Student: The target is a sigma-70 family RNA polymerase sigma factor from Lachnospiraceae, or possibly one domain of it: MDFDLLLVQKMKRGDENAFDVFVRKHYEEILKYCSFHCLDVSYAEDLTQETFLHFFEKLSNYRYMGKTKNYLYTIAGNLCRDYYKKAKESLLEEQSREFQNALQQSKTDDILNKITIEAALNHLPEELREVIVLYYFQELKLVEISEILQISLPLVKYRIKQAKIRLEKLLKE

The starting design is an 82-residue minibinder: MPLSKKERELLDQIKMLEYLIKIFGRWLERALAEMASSSNEADKRRLRARAKRFRKALRTLEKRLEDAKKEFADERRRRRRR

Predicted structure:
Amino acid sequence: MDFDLLLVQKMKRGDENAFDVFVRKHYEEILKYCSFHCLDVSYAEDLTQETFLHFFEKLSNYRYMGKTKNYLYTIAGNLCRDYYKKAKESLLEEQSREFQNALQQSKTDDILNKITIEAALNHLPEELREVIVLYYFQELKLVEISEILQISLPLVKYRIKQAKIRLEKLLKE
Amino acid sequence: MPLSKKERELLDQIKMLEYLIKIFGRWLERALAEMASSSNEADKRRLRARAKRFRKALRTLEKRLEDAKKEFADERRRRRRR
């Protein structure tokens, strides 16, 4: 059943209920995705809203080509990459301070038990983090990840393997 | 006079744009309210940028709406002169 196709068609005709249903259907999933790419939850909400803003701005030209959620993930991924790049350049001191505060708070006998999965993900190269979040936390199929990230299926598999190796090392330490 | 396919498509676009302006307007209002209630300067800076982005999006949508309404009226006039 292609429920998103019906929603997109209705939204293009100005059906107010279809917009509300579409946002309710996809919002939490996109927010969860964005939250794995941000140290600050407030920015995850910004990126989520920006994702829907981008989608709606282009709605009249949008051609349904399968699952609309995959297009939403493509938009969100691009925005998260831009955010991470800017954060690395301009707000690196803030992220370092937040990380050091977390280390201070967890500098007890349990420091390794207090390293969160989110902190470990943020230490991964961007390319590896993108595939592992889509695969494990958003539970997307490999073919969908290949489409979303515009990379070959073998490369998706390779990056998932590399992400698992690095993540295991970070979490054990 | 009944609406042509072109005129119906334009009317649909007008309805879509009108609702998008409502949505982004509500999101702008929420950002401004959150900024007004925040005591964190980093949060205020972030929310100010979000509000600026929404204002830009609203200006673009309003321009597109104005253009769509003009095109609809022009098409109606063109068909009546026939």

Where do they meet?

Tutor: On a mostly helical surface. The binder's first helix lays Met16, Tyr19, Leu20, Ile23, Phe24 and Trp27 along a patch that includes the target's Phe19, Phe52, Leu53, Phe56 and Leu59. Its second helix sets Arg46, Arg50 and Arg53 against the target's acidic Asp46, Glu50 and Glu57. All structures and binding effects here are computed, and none is measured.

Student: The starting design is the current lead. What happens in a round with Leu20Met/Arg46Val?

Tutor: Predicted binding is far weaker, and both substitutions are dropped. In the lead, Leu20 rests on the target's Phe19 and Phe56, while Arg46 lies against its Tyr43, hydrogen-bonds to its Ser42 and forms a salt bridge with its Asp46. Valine cannot supply those polar links, but the variant has no reliable placement, and either substitution could be responsible.

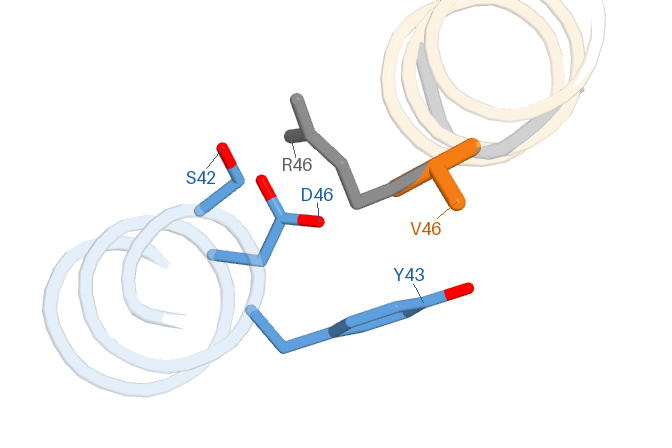
Arg46Val laid onto the earlier design's pose, with the old side chain gray, the new one orange and the target's Ser42, Tyr43 and Asp46 blue. The close-ups each come from a single predicted structure, whose polar contacts are dashed; only those that persist from model to model count as bonds in the text.

Student: And Phe24Asn/Arg46Phe?

Tutor: This is expected to be a much weaker binder, so the lead stays. Asparagine removes the ring that covers the target's Leu53 and Phe56, and phenylalanine removes the charge facing its Asp46. Both losses could matter, though the modelled complex is too uncertain to show new contacts.

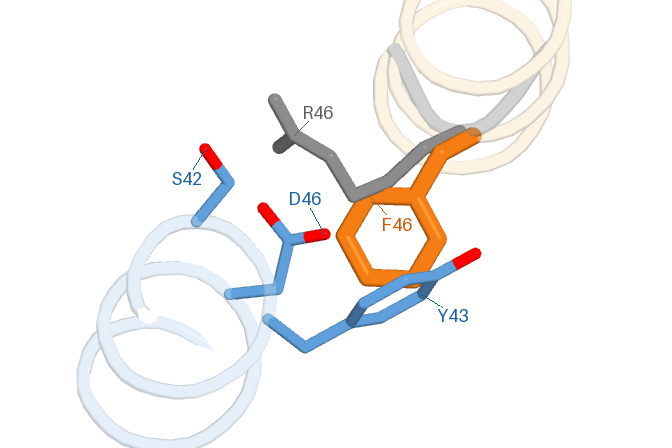
Arg46Phe superimposed on the earlier pose, near the target's Ser42, Tyr43 and Asp46.

Student: What about Asn40Ser?

Tutor: Predicted binding is essentially unchanged, and the substitution is not kept. This binder position is in a loop, where neither side chain makes lasting contact with the target.

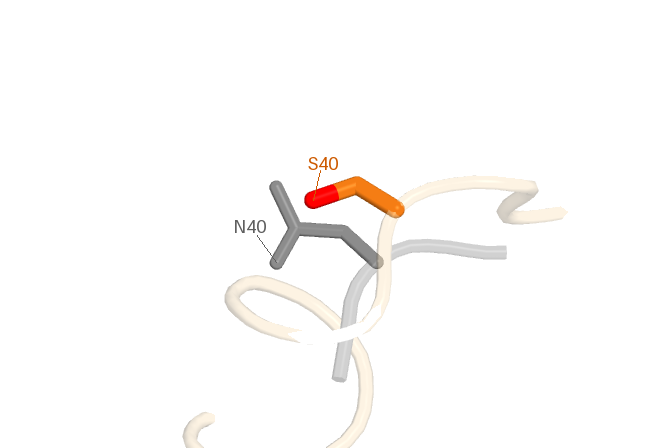
Asn40Ser, with no target residue close enough to draw.

Student: How does Trp27Met/Arg46His fare?

Tutor: Predicted binding is much weaker, and neither is adopted. Trp27 spreads its broad ring over the target's Gln49 and Phe52. Methionine offers less surface, and histidine is shorter than arginine and mostly uncharged. With no dependable pose, their effects cannot be separated.

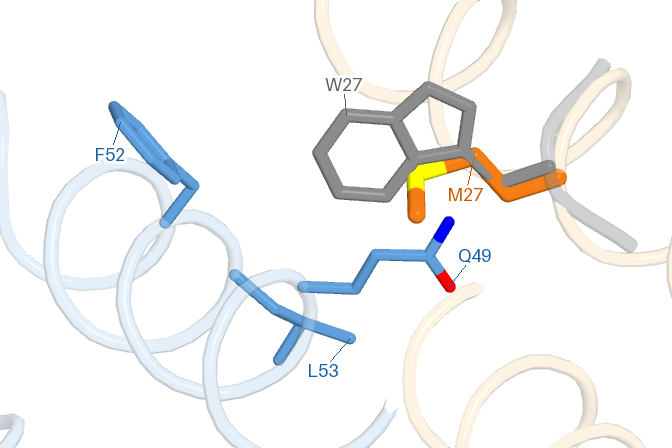
Trp27Met laid onto the earlier pose, beside the target's Gln49, Phe52 and Leu53.

Student: And Arg46Ser alone?

Tutor: It is expected to be a far weaker binder and is discarded. Again no convincing complex emerges, and here a single substitution is enough. Serine has neither the length to lie along the target's Tyr43 nor the charge to pair with its Asp46, which suggests that Arg46 helps anchor the second helix.

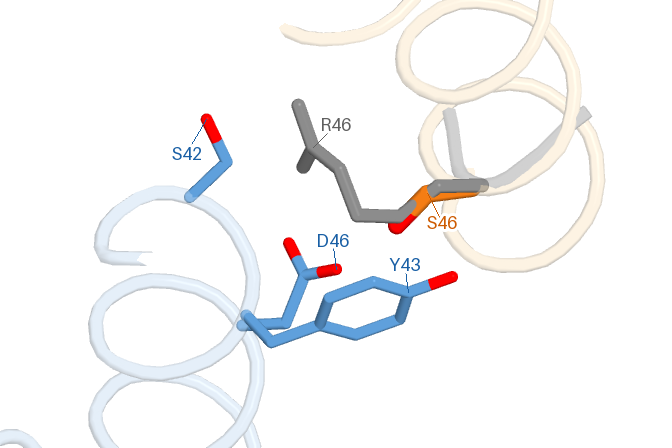
Arg46Ser placed on the earlier pose, with the target's Ser42, Tyr43 and Asp46.

Student: What does Gln13Glu/Ala42Lys do?

Tutor: Predicted binding is stronger, and this becomes the current lead. Gln13 only grazes the target's Lys12, while Glu13 grazes both Lys12 and Ser60. Ala42 has no steady partner, whereas Lys42 just reaches the target's Asp40. Each new charge sits near an opposite one, which may help, although the contacts are faint and neither substitution can be credited alone. The binder's Tyr19 also loses its hydrogen bond to the target's Asp20.

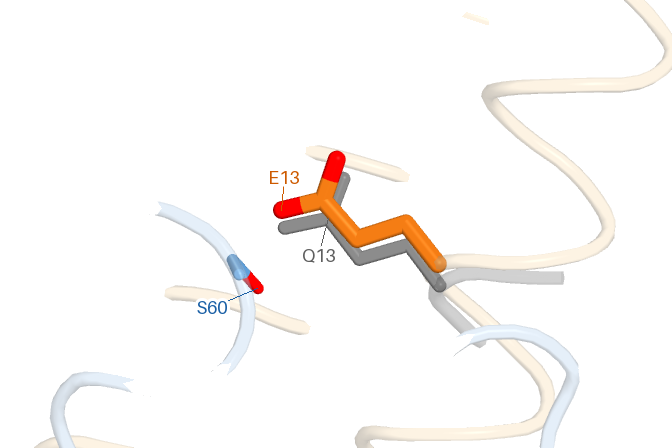
Gln13Glu near the target's Ser60.

Student: On that lead, what about Leu20Gln/Arg46Tyr?

Tutor: The pair is expected to be a weaker binder, so it is set aside. Gln20 keeps leucine's contacts with the target's Phe19 and Phe56 and adds a hydrogen bond to the Phe56 backbone. Tyr46 touches the target's Tyr43 and hydrogen-bonds to its Asp40, but gives up the Asp46 salt bridge. The binder's Met16, Trp27 and Arg53 lose contacts too. The new hydrogen bonds apparently fail to offset these losses and the cost of putting an amide against aromatic rings.

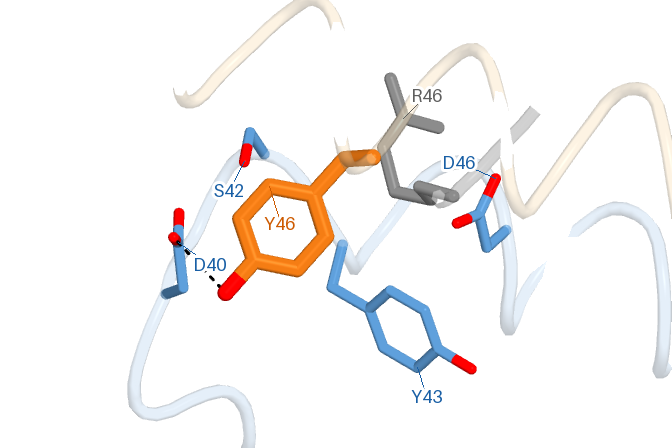
Arg46Tyr among the target's Asp40, Ser42, Tyr43 and Asp46.

Student: And Asp12Glu/Arg64Met?

Tutor: Predicted binding is weaker, leaving the lead as it is. Glu12 leans on the target's Arg13 just as aspartate does. Arg64 hydrogen-bonds to the target's Ser60 and Glu57 backbone, which methionine merely brushes. That looks the likelier cause, though it is not isolated. The binder's Arg53 also loses its salt bridge to Glu57, and Ala57 replaces Trp27 against the target's Leu53.

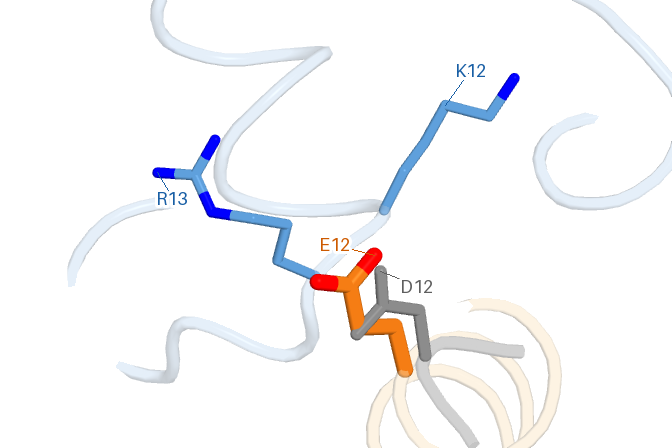
Asp12Glu beside the target's Lys12 and Arg13.

Student: What comes of Met16Val?

Tutor: It is expected to be a weaker binder, and methionine stays. Met16 spans the target's Lys12, Leu59 and Ser60, while valine reaches only Lys12, so length seems to matter here. Elsewhere, the binder's Tyr19 regains its hydrogen bond to the target's Asp20, and Arg53 parts from the target's Glu57.

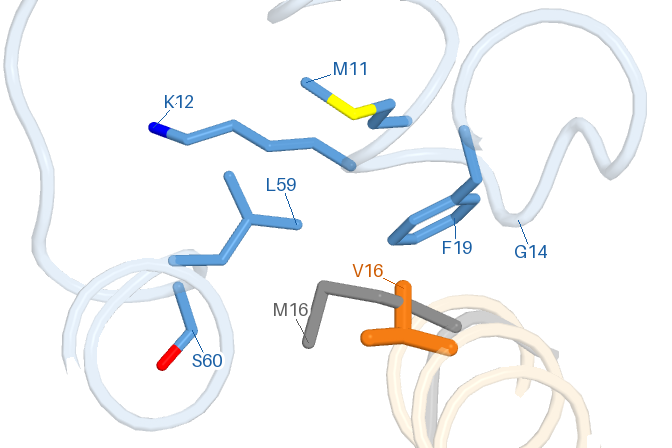
Met16Val among the target's Met11, Lys12, Gly14, Phe19, Leu59 and Ser60.

Student: How about Lys15Glu?

Tutor: Predicted binding is weaker, so Lys15 remains. Both side chains only skim the target's Arg13 and Gly14, and the contacts do not explain the result. An opposite charge near an arginine is no guarantee of improvement.

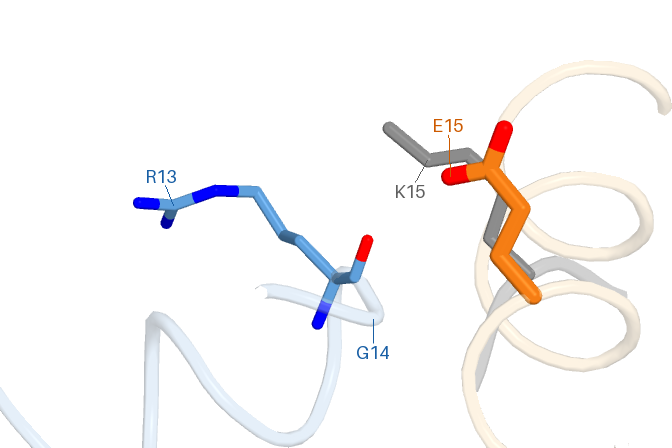
Lys15Glu next to the target's Arg13 and Gly14.

Student: What does Arg8Gln/Tyr19Asn give?

Tutor: This design is expected to be a stronger binder and takes over as the current lead. Binder position 8 has no steady target contact either way. Asn19 keeps tyrosine's contacts with the target's Glu16 and Phe19, and adds a hydrogen bond to the backbone of Gly14. A short amide may suit that target loop better than a bulky ring, though Gln8 could contribute indirectly.

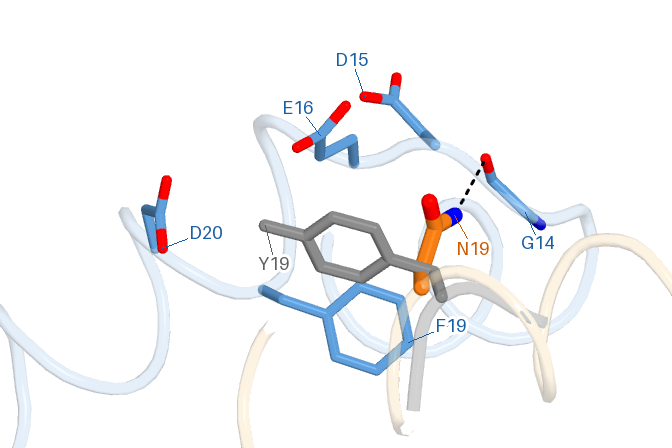
Tyr19Asn with the target's Gly14, Asp15, Glu16, Phe19 and Asp20.

Student: And Lys42His/Arg46Tyr?

Tutor: Predicted binding is far weaker, and both are rejected. In the current lead, Lys42 forms a salt bridge with the target's Asp40, but histidine finds no steady partner. Tyr46 keeps only the target's Tyr43, losing Ser42 and Asp46. The binder's Arg53 shifts to Asp46, leaving the target's Leu53 and Glu57. Removing both positive charges from this acidic region is a plausible cause.

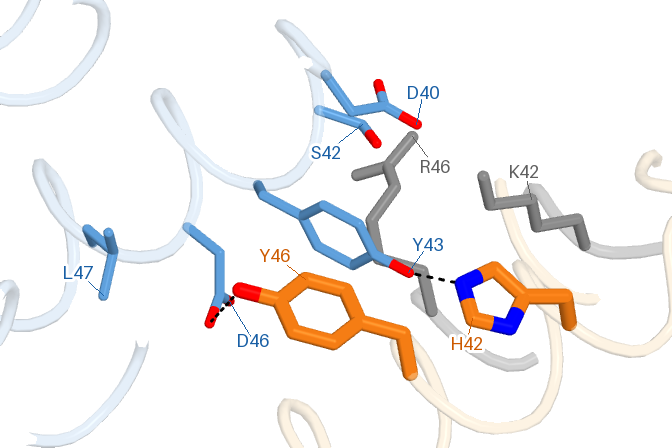
Arg46Tyr and Lys42His near the target's Asp40, Ser42, Tyr43, Asp46 and Leu47.

Student: What about Phe54His?

Tutor: This is expected to be a weaker binder, so phenylalanine is retained. Phe54 lies against the target's Gln49 and Leu53. Histidine hydrogen-bonds to Gln49 but no longer covers Leu53, and the binder's Arg53 loses the target's Leu53 and Glu57 as well. Nonpolar cover seems worth more here than a hydrogen bond.

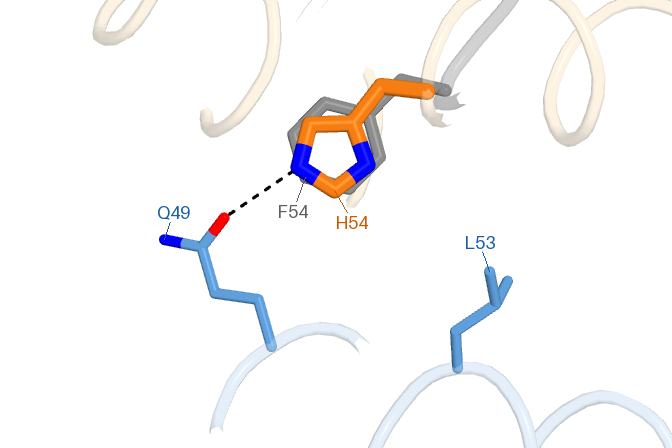
Phe54His beside the target's Gln49 and Leu53.

Student: How does Leu20Ile/Arg46Trp compare?

Tutor: Predicted binding is about level, and the lead holds. Ile20 sits on the target's Phe19 and Phe56 as leucine does, while the binder's Phe24 gains the target's Phe52 and Trp27 gains its Tyr27. Trp46 trades the Asp46 salt bridge for packing on the target's Tyr43 and Tyr83, and the binder's Arg53 again moves from Leu53 and Glu57 to Asp46. Gains and losses may be cancelling.

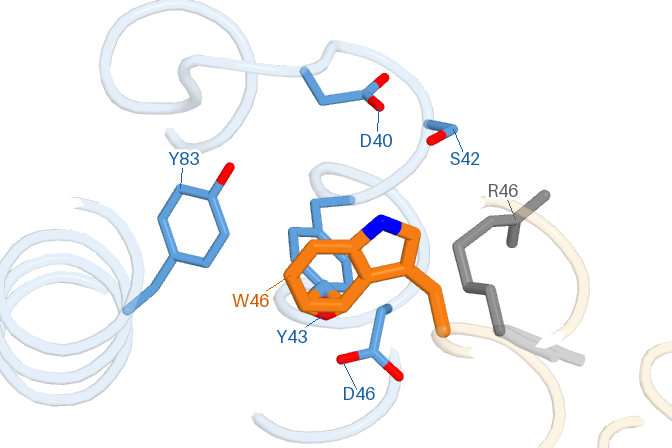
Arg46Trp among the target's Asp40, Ser42, Tyr43, Asp46 and Tyr83.

Student: And Leu20Ile by itself?

Tutor: Predicted binding is stronger, making this the current lead. Isoleucine keeps the same partners, and the new Phe24 and Trp27 contacts appear again, although Arg53 loses the target's Glu57. Its different branching may seat the first helix more snugly. The comparison also implies that Trp46 costs something relative to arginine, offsetting this gain in the previous round.

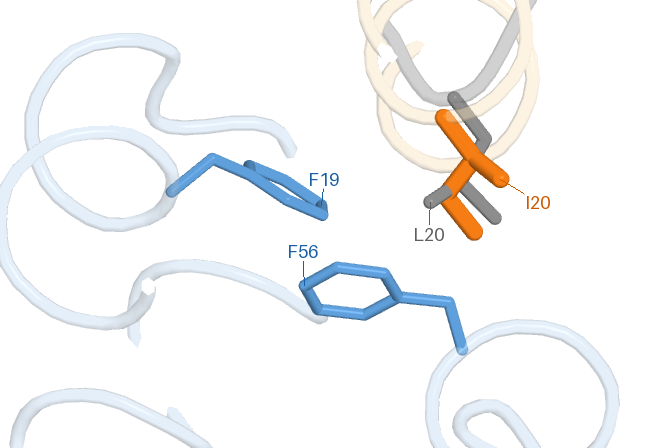
Leu20Ile against the target's Phe19 and Phe56.

Student: Which design is best overall?

Tutor: That lead, carrying Arg8Gln/Gln13Glu/Tyr19Asn/Leu20Ile/Ala42Lys. It is expected to be a far stronger binder than the start, with a confidently modelled interface. Its sequence is: MPLSKKEQELLDEIKMLENIIKIFGRWLERALAEMASSSNEKDKRRLRARAKRFRKALRTLEKRLEDAKKEFADERRRRRRR

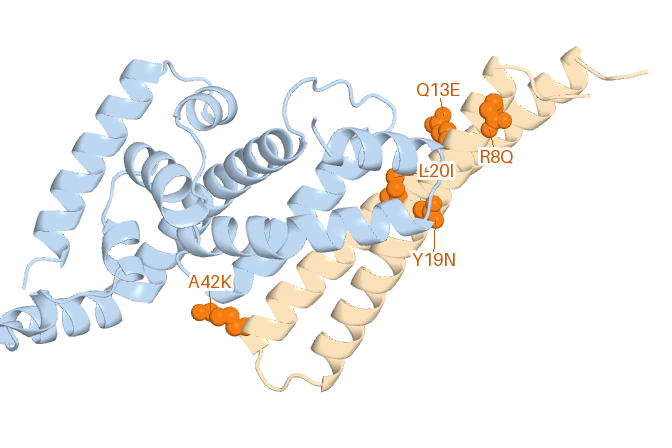
The whole final complex, with the target pale blue, the binder pale orange and the side chains that differ from the start as orange spheres.

Student: So what does this target want from a binder?

Tutor: The predictions favor a nonpolar core with well-placed polar groups around it. On the first helix, that means a long Met16 reaching the target's Leu59, a branched Ile20 on its Phe19 and Phe56, and Ile23 alongside. Aromatic Phe24 and Trp27, with Phe54 from the second helix, cover the region around the target's Phe52 and Leu53. At the edge, Asn19 bonds to the target's Gly14 backbone, while Lys22 and Arg26 pair with its Glu16 and Asp20.

On the second helix, they favor long, positive side chains: Arg46 above all, with Arg50 and Arg53, facing the target's Asp46 and Glu50, and Arg64 at its Glu57 backbone. Glu13 and Lys42 are favored as a pair, as are Gln8 and Asn19.

They argue against shortening Met16, reversing the charge of Lys15, or trading nonpolar packing for a hydrogen bond, as at Phe54. Replacing Arg46 is also best avoided, since even tryptophan, whose bulk may partly compensate, falls short of arginine in predicted binding.